Target, an aspartyl/asparaginyl beta-hydroxylase domain-containing protein from Blastocatellia: MTIIKAKLPIRFDYEMLAADADRFAADEWIPHFNIHNYEGEWSVIPLRAVKGGNSAIFPDPNATDGYVETEQMSICRYVPEVLTAFECEMETVRFMKLAAGAQIRRHRDYALGLEDGVCRIHIPAATNDEVEFMLADERVQMAPGEAWYLNVNNYHSVANRGATDRIHLVIDCVVNNWLTTMIEDSVY

Starting design, a 68-residue minibinder: MTLEEKLAEIKVKLLAFIKEMLRKNPKIPRKTVEHEFIRRKQDGYTQEEMKEIVKLVKREAKKVYAKL

Predicted complex (target, then binder):
Amino acid sequence: MTIIKAKLPIRFDYEMLAADADRFAADEWIPHFNIHNYEGEWSVIPLRAVKGGNSAIFPDPNATDGYVETEQMSICRYVPEVLTAFECEMETVRFMKLAAGAQIRRHRDYALGLEDGVCRIHIPAATNDEVEFMLADERVQMAPGEAWYLNVNNYHSVANRGATDRIHLVIDCVVNNWLTTMIEDSVY
Amino acid sequence: MTLEEKLAEIKVKLLAFIKEMLRKNPKIPRKTVEHEFIRRKQDGYTQEEMKEIVKLVKREAKKVYAKL
């Protein structure tokens, strides 16, 4: 059966992660391109992206070059340590901010499941109890510093009904034996 | 730009992408190439557009790989 979600057996220092995100000024956060998919503010700091699009959250869709760290990654002091905990290759790495009162409409993201060879991992740096993350019609409650595999090929939506911003570090990891084992052992 | 015109442009870009991926790794699986192209596109298109792009990618990649 396809695994829909798994809380990984690893914890990160969410205060240090939030401190990295806080190093970016408000005007450095880039609004998400898909303006039809959200209400309020949804914005990104790219930390690893396709070469040739280093300063944008939306890589050149025609680029054949690989993924590289952005200039923004050099601002972070803790994110590089977080990434060393994952013994796999990576595609994109981003901070994603969903402002207080904002919401992301129900949608799916293709080709981002364990079965597809690249997994999306979420690590909350800042969140609140009024965030409602729905995945495959179930609420997923993620605490700061936890790491979650979320199979976003399934329909999902996010509403931040709280008074504070929600910030996640989002990592797209290339599947290998290490990652598969960690995810599969975490289902239980 | 119409959806038909967008898909025609995407087809050209897809074929170039497949050629380059095969040049780098001649044994790269078709689904790996399909999935990577799809992941790169989906932040730049609507959900309705992405449904059609996924169909196009699968169809055209199968044609290329059948000729290898």
């Amino acid at each position: 059966m396809t695994i829909i979600k798994a809380k990984l057996p690893i914890r990160f220092d969410y205060e240090m992660l939030a401190a990295d995100a806080d190093r970016f000024a408000a005007d450095e956060w880039i609004p998400h391109f898909n303006i039809h998919n959200y209400e309020g503010e949804w914005s990104v700091i790219p930390l690893r992206a396709v070469k040739g699009g280093n300063s944008a959250i939306f890589p050149d869709p025609n680029a054949t070059d690989g993924y590289v760290e952005t200039e923004q990654m050099s601002i972070c002091r803790y994110v590089p340590e977080v990434l060393t905990a994952f013994e796999c290759e990576m595609e994109t790495v981003r901070f994603m901010k969903l402002a207080a009162g904002a919401q992301i409409r129900r949608h799916r993201d293709y080709a981002l499941g364990l079965e597809d060879g690249v997994c999306r991992i979420h690590i909350p740096a800042a969140t609140n109890d009024e965030v409602e993350f729905m995945l495959a019609d179930e609420r997923v409650q993620m605490a700061p510093g936890e790491a979650w595999y979320l199979n976003v090929n399934n329909y999902h939506s996010v509403a931040n009904r709280g008074a504070t911003d929600r910030i996640h570090l989002v990592i797209d990891c290339v599947v290998n034996n290490w990652l598969t084992t960690m995810i599969e052992d975490s289902v239980y | 730009m119409t959806l038909e015109e967008k898909l025609a442009e995407i087809k050209v870009k897809l074929l170039a992408f497949i050629k380059e991926m095969l040049r780098k790794n001649p044994k790269i699986p078709r689904k790996t190439v399909e999935h990577e192209f799809i992941r790169r596109k989906q932040d730049g298109y609507t959900q309705e557009e992405m449904k059609e792009i996924v169909k196009l990618v699968k169809r055209e990649a199968k044609k290329v790989y059948a000729k290898l």

The site on the target is made mostly of loops. One side offers Phe33 and a stretch running through Phe58, Pro59 and Pro61 to Thr64. The other offers His107 through Leu112, with the charged Glu91, Arg94 and Asp116 nearby. The binder's second helix lies across the site, while its first meets target Thr64 and its third meets target His107 and Tyr110.

All structures and binding effects described here are computed, and none has been measured. Each variant is built on and compared with the incumbent, the best design so far, which at first is the starting design.

Under Arg23 to Lys and Lys41 to Asn, the binder's predicted affinity falls sharply. Arg23, in the first helix, has no lasting target contact, whereas Lys41, in the second, rests against target Pro61. Shortening that side chain may remove useful nonpolar surface, but the variant has no reliable docked structure in which to check.

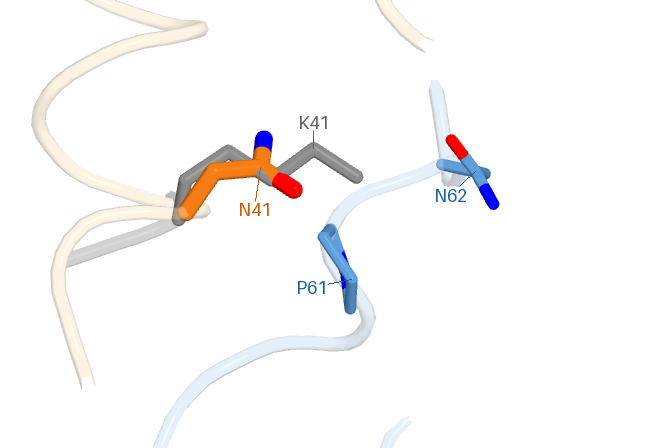
Lys41 to Asn near target Pro61 and Asn62, with the old side chain gray, the new one orange and target residues blue. In every panel, a dashed line is a polar contact in that particular model; the discussion ignores those that don't recur across predictions.

For the binder carrying His35 to Asp and Ile38 to Met, both in the second helix, modelled association is strongly disfavored. His35 lies against target Ala111 and Asp116, hydrogen bonding to the latter's backbone, and Ile38 packs on target Tyr110. The variant cannot be placed with confidence, although an aspartate beside target Asp116 would plausibly be repelled.

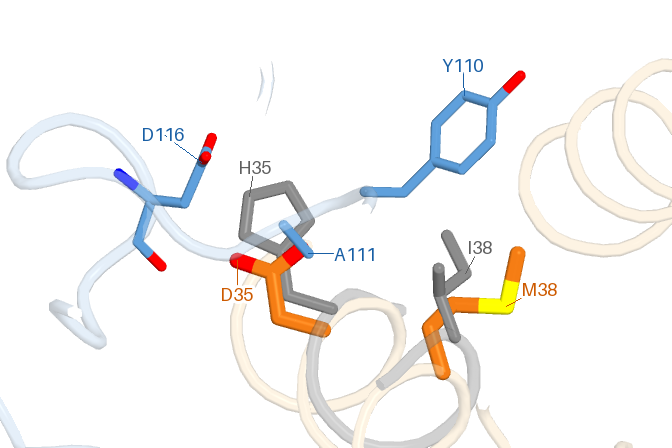
His35 to Asp and Ile38 to Met, overlaid on the earlier pose, with target Tyr110, Ala111 and Asp116.

With Lys24 to Arg and Asp43 to Thr, predicted binding deteriorates greatly. Lys24, in the first helix, hydrogen bonds to the backbone of target Thr64. Asp43, in the second, forms a salt bridge with target Arg94, which neutral threonine cannot reproduce. No dependable pose emerges, and either substitution could be responsible.

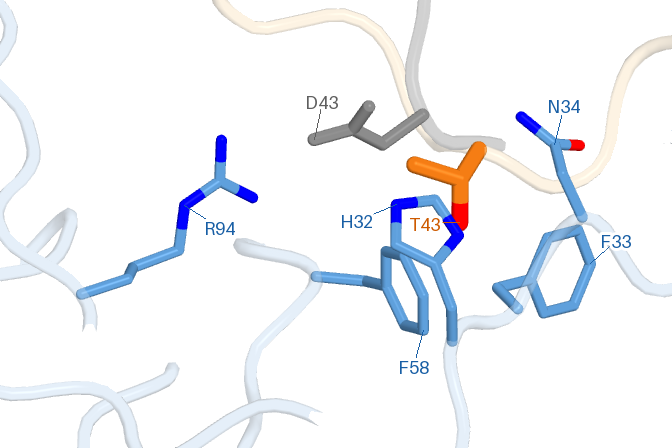
Asp43 to Thr, overlaid on the earlier pose, with target His32, Phe33 and Arg94.

The variant with Glu20 to Arg and Gln42 to Glu is dropped, as it is predicted to bind far worse. Glu20, in the first helix, leans on target Thr64. Gln42, in the second, packs on target Asp109 and Tyr110 and hydrogen bonds to the Tyr110 backbone. Glutamate keeps the shape but lacks the amide donor, a possible cause that the uncertain pose cannot confirm.

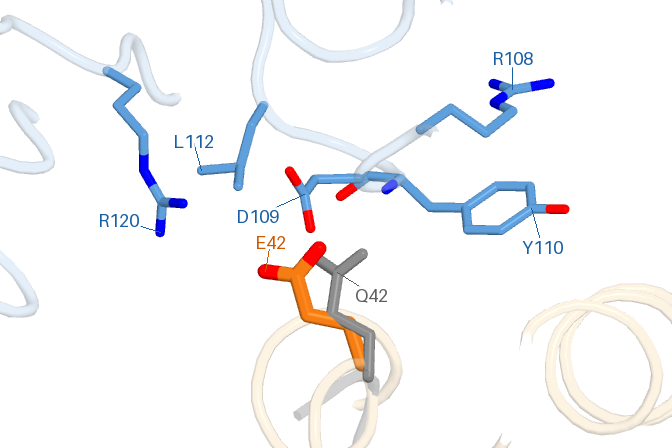
Gln42 to Glu, overlaid on the earlier pose, with target Asp109, Tyr110 and Arg120.

For Phe37 to Leu with Gln47 to Thr, the model indicates impaired binding. Position 37, in the second helix, loses only a glancing contact with target Pro61. Gln47, in the third, packs on target His107 and hydrogen bonds to the backbone of target Arg108, whereas threonine merely brushes them. Its short, branched side chain probably cannot reach, and new packing between binder Ile38 and target Ala111 does not compensate.

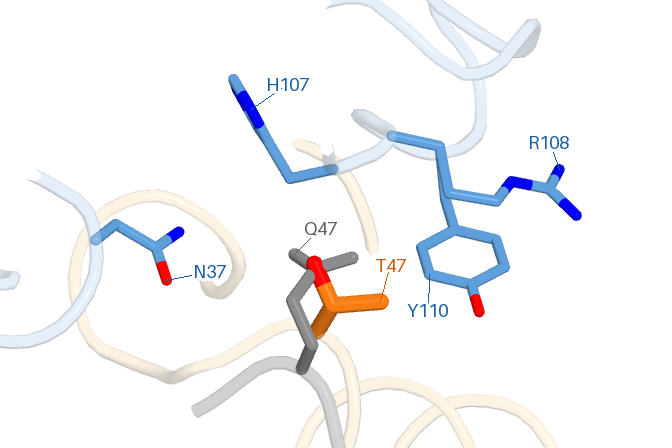
Gln47 to Thr with target Asn37, His107, Arg108 and Tyr110.

Under Phe17 to Gln and Lys51 to Gln, computed affinity moves downward. The first helix's Phe17 packs on target Thr64, which glutamine only grazes. Position 51, in the third helix, stays at the fringe of target Tyr110 with either residue. The lost ring packing is the more visible explanation.

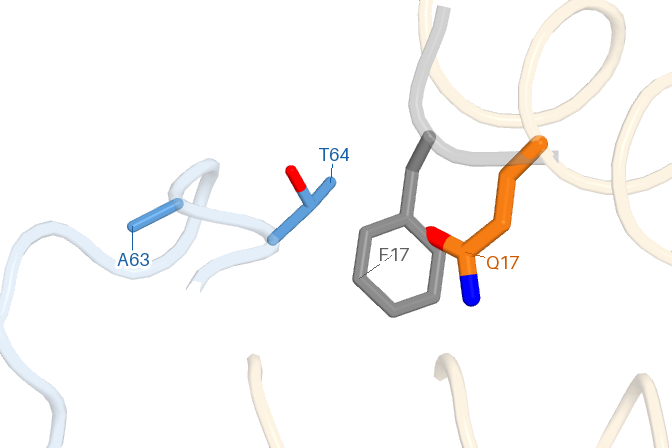
Phe17 to Gln with target Ala63 and Thr64.

With Phe17 to Tyr and Gln42 to Arg, predicted association is disfavored relative to the incumbent. Tyrosine preserves the packing on target Thr64. Arginine gives up the contacts with target Asp109 and Tyr110, reaching instead to target Leu112 and forming a salt bridge with target Asp172. It also approaches target Arg94 and Arg120, so repulsion and the lost hydrogen bond may outweigh the new bridge.

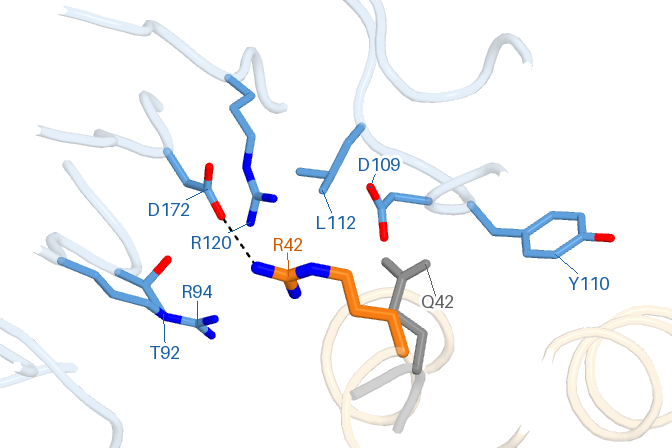
Gln42 to Arg with target Arg94, Tyr110, Leu112, Arg120 and Asp172.

For the variant with Glu36 to Asp and Lys41 to Tyr, both in the second helix, predicted binding improves. Position 36 remains an acid close to target Glu91. Position 41 moves from target Pro61 to target Phe58 and Pro59, whose rings suit an aromatic partner. Tyrosine is the likelier source of the gain, though it is not tested alone. Both substitutions are carried forward in the new incumbent.

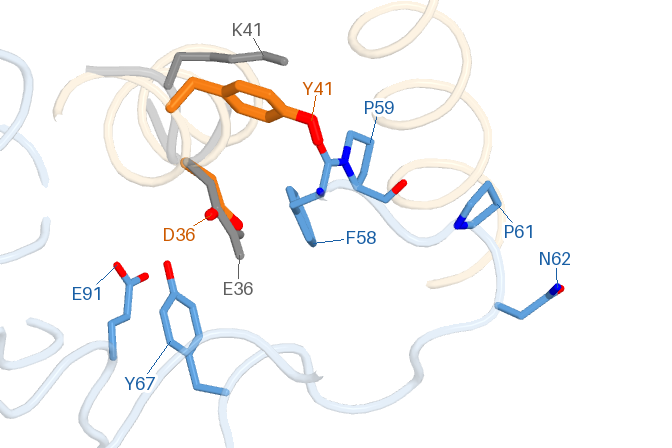
Lys41 to Tyr and Glu36 to Asp with target Phe58, Pro59, Pro61 and Glu91.

The variant with Phe37 to Leu and Arg39 to Ala is discarded, with much weaker binding expected. Phe37 makes no stable target contact in the incumbent. Arg39, in the middle of the second helix, forms a salt bridge with target Glu91, hydrogen bonds to the backbone of target Ala111, and packs on target Ala111, Leu112 and Val118. Alanine has neither the reach nor the charge, which may explain why no credible pose remains.

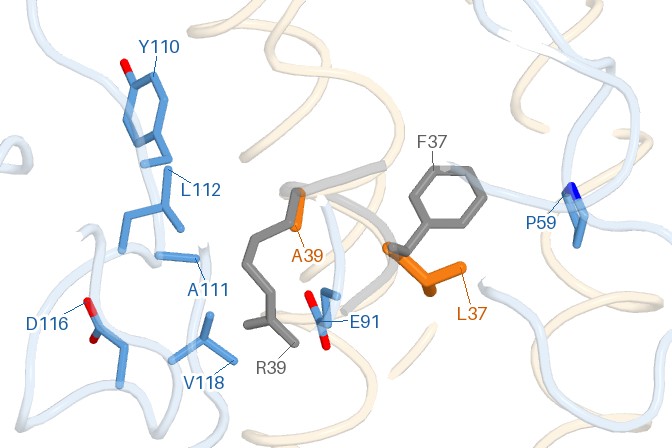
Arg39 to Ala and Phe37 to Leu, overlaid on the earlier pose, with target Pro59, Glu91, Ala111, Leu112 and Val118.

For Lys13 to Ala with Arg39 to His, the model gives severely impaired binding and no settled placement. Lys13, in the first helix, only skims target Phe58 and Pro59. Histidine is shorter than arginine and mostly neutral, so it probably cannot both span the nonpolar patch and pair with target Glu91.

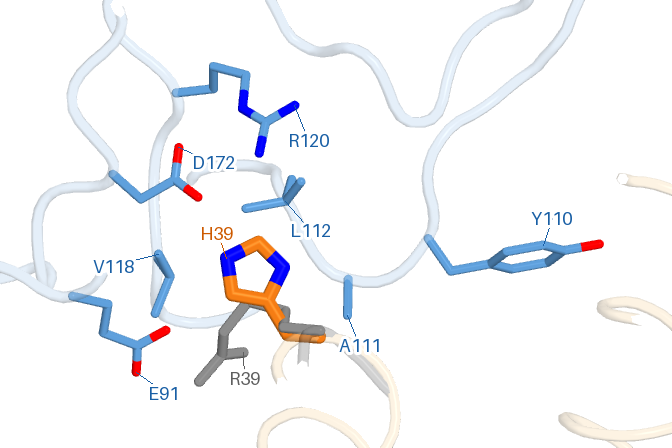
Arg39 to His, overlaid on the earlier pose, with target Glu91, Ala111, Leu112 and Val118.

Under Phe17 to Val and Gly44 to Asp, predicted affinity declines. Phe17 has no persistent target contact in this incumbent, while valine packs on target Pro59. At the end of the second helix, aspartate packs on target Phe33, which glycine hardly reaches. However, binder Lys24 loses its hydrogen bond to target Thr64. That loss, or the cost of putting a charge against a nonpolar ring, may outweigh the added packing.

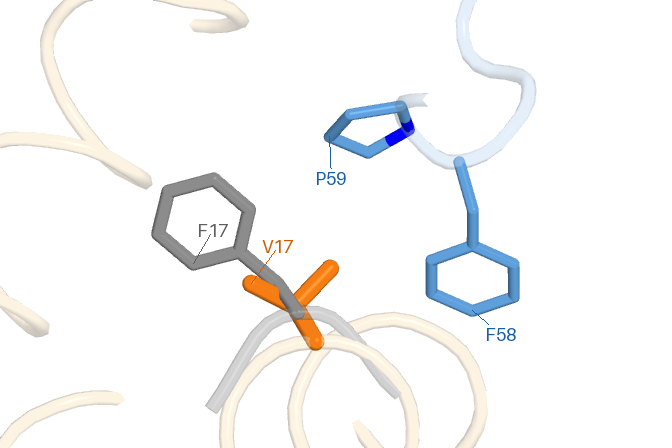
Phe17 to Val with target Phe58 and Pro59.

For the binder carrying Ile38 to Ala and Tyr45 to Phe, computed association is heavily disfavored. Position 45, in the loop after the second helix, keeps its backbone hydrogen bond to target Asn34. Alanine at 38 all but loses contact with target Tyr110, suggesting that this ring needs a substantial nonpolar partner, although the missing tyrosine hydroxyl may also matter.

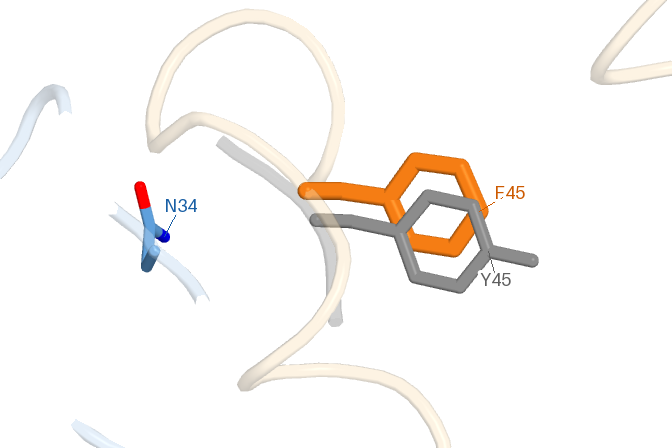
Tyr45 to Phe with target Asn34.

With Lys13 to Met and Gly44 to Tyr, modelled binding improves. Methionine packs on target Phe58 and Pro61, where lysine only skirted the loop. Tyr44 fills space that glycine leaves open, lying against target Phe33, Ile57, Phe58 and Pro59 and hydrogen bonding to the backbones of target Asn54 and Ile57. Binder Tyr41 also gains a hydrogen bond to the target Pro59 backbone. Both new side chains appear suited to this nonpolar patch, and they enter the incumbent together.

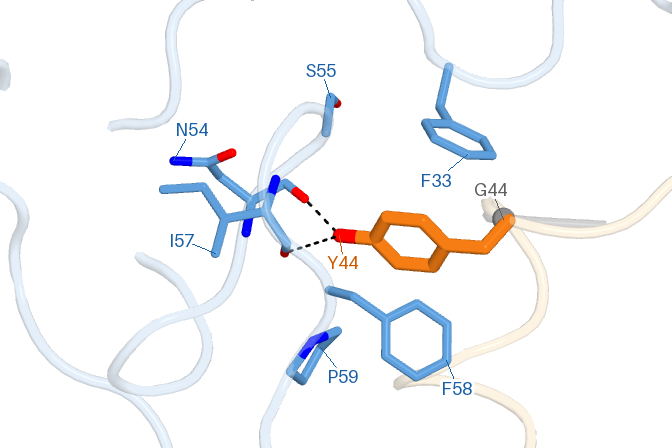
Gly44 to Tyr with target Phe33, Asn54, Ile57, Phe58 and Pro59.

The variant with Arg39 to Glu and Tyr41 to Arg is set aside, its predicted binding far poorer. Glutamate would face target Glu91 with a like charge in place of a salt bridge. Arginine at 41 removes the ring that covers target Phe58, Pro59 and Pro61. Without a trustworthy pose, these effects cannot be separated.

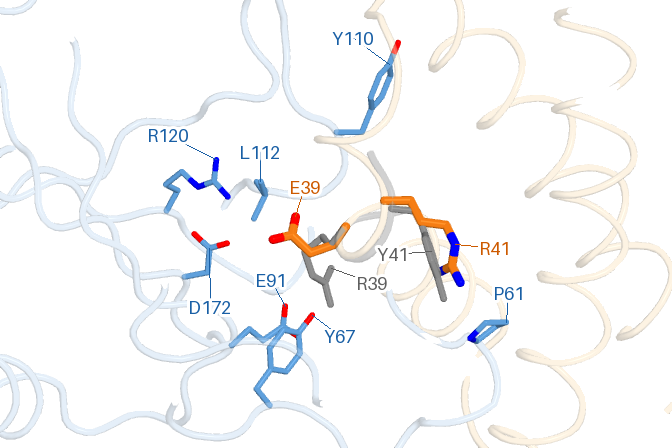
Arg39 to Glu and Tyr41 to Arg, overlaid on the earlier pose, with target Pro61, Glu91 and Leu112.

For Asp36 to Gln with Gln47 to Asn, the model shows essentially unaltered binding, and the incumbent stays. Gln36 removes the like charge near target Glu91 but finds no regular partner. Asn47 retains the packing on target His107 and the hydrogen bond to target Arg108. Binder Arg40 adds packing on target Pro59 and a hydrogen bond to the target Asp60 backbone, without evident benefit.

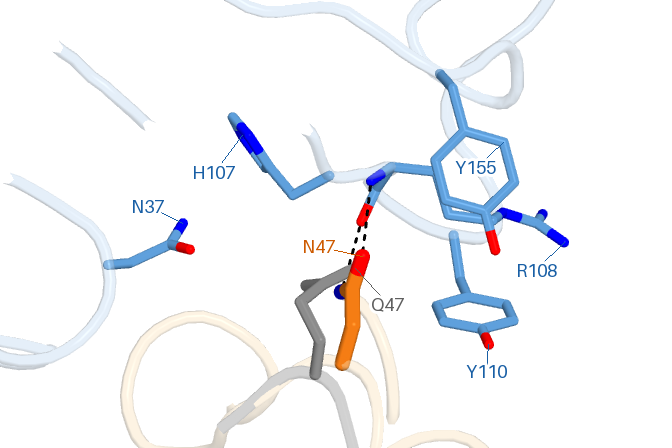
Gln47 to Asn with target His107, Arg108 and Tyr110.

Under Lys31 to Arg and Gln47 to Asn, predicted affinity hardly moves, so neither is adopted. Position 31, early in the second helix, makes no consistent target contact with either residue. Asn47 again keeps glutamine's contacts, suggesting that the amide matters more than its exact length.

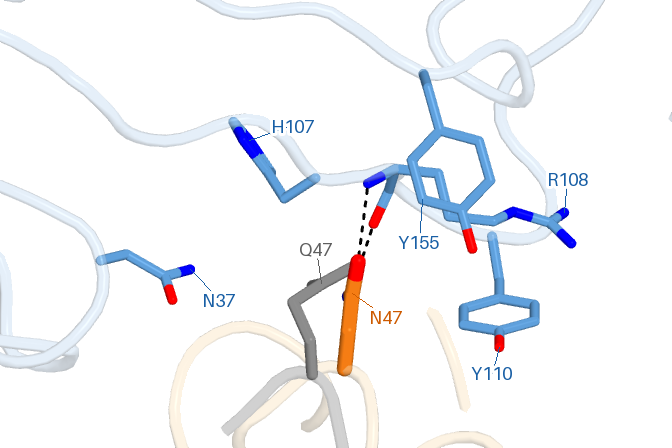
Gln47 to Asn with target Asn37, His107, Arg108 and Tyr155.

With Phe17 to Ala and Tyr41 to Ser, modelled association is disfavored. In this incumbent, Phe17 packs on target Pro61 and Thr64, and Tyr41 covers target Phe58, Pro59 and Pro61. The small replacements scarcely touch the loop. Binder Met21 also loses target Thr64, and binder Tyr44 loses its packing on target Ile57 and Pro59. Although binder Phe37 now meets target Pro59, the pattern suggests a cluster whose members support one another.

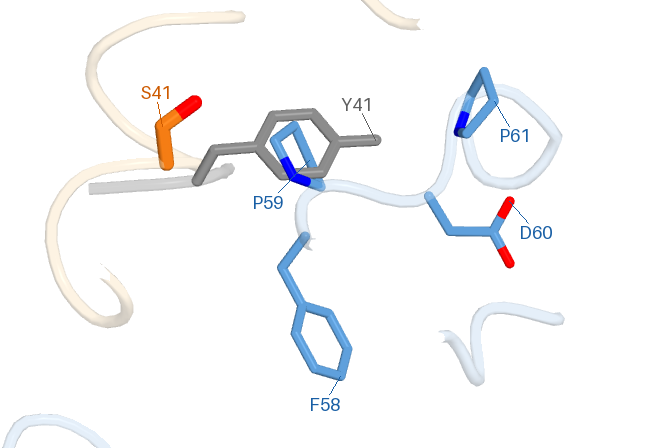
Tyr41 to Ser with target Phe58, Pro59 and Pro61.

For the variant with Leu14 to Asn and Lys31 to Arg, predicted binding persists about unchanged, and the incumbent is retained. Position 14, in the first helix, has no steady partner on the target before or after. This time Arg31 forms a salt bridge with target Asp116 and hydrogen bonds to the backbone of target Glu115. The contacts do not explain why no gain follows.

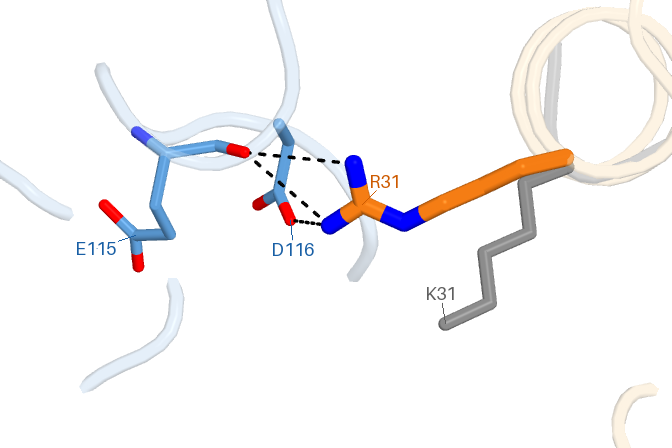
Lys31 to Arg with target Glu115 and Asp116.

The best design overall carries Lys13 to Met, Glu36 to Asp, Lys41 to Tyr and Gly44 to Tyr. It is predicted to bind far better than the starting design, with a confidently modelled interface.

Final design: MTLEEKLAEIKVMLLAFIKEMLRKNPKIPRKTVEHDFIRRYQDYYTQEEMKEIVKLVKREAKKVYAKL

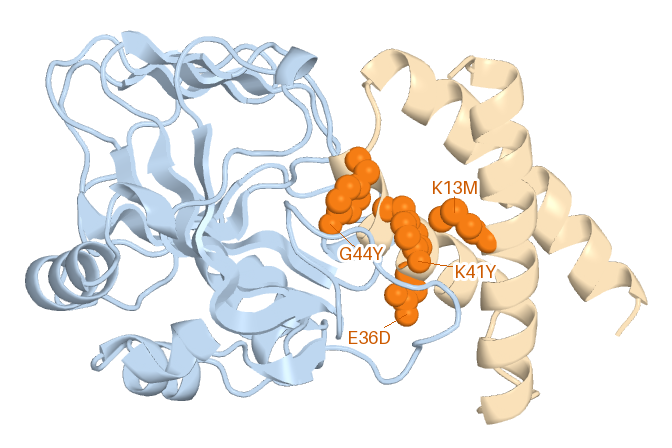
The final complex, with the target pale blue, the binder pale orange and side chains that differ from the start as orange spheres.

Because substitutions come in pairs, the preferences at single positions are inferences. The predictions favor large aromatic or nonpolar side chains against target Phe33 and the Ile57 to Pro61 stretch: binder Met13, Phe17, Tyr41 and Tyr44, with the tyrosines also hydrogen bonding to the target backbone. Small or charged residues at 41 and 44 fare less well.

Across the site, the predictions favor binder Arg39 reaching over target Ala111, Leu112 and Val118 to Glu91, and binder Ile38 against target Tyr110. They also favor keeping binder His35 beside target Asp116, Asp43 paired with target Arg94, Lys24 at target Thr64, neutral Gln42 at the target Tyr110 backbone, and an amide at 47 for target Arg108. The changes to avoid are replacing Arg39, shrinking Ile38 or the aromatic cluster, and placing an acid at 35 or either charge at 42. Binder positions 31 and 36 appear tolerant, but an added salt bridge or a relieved repulsion there brings no clear predicted gain.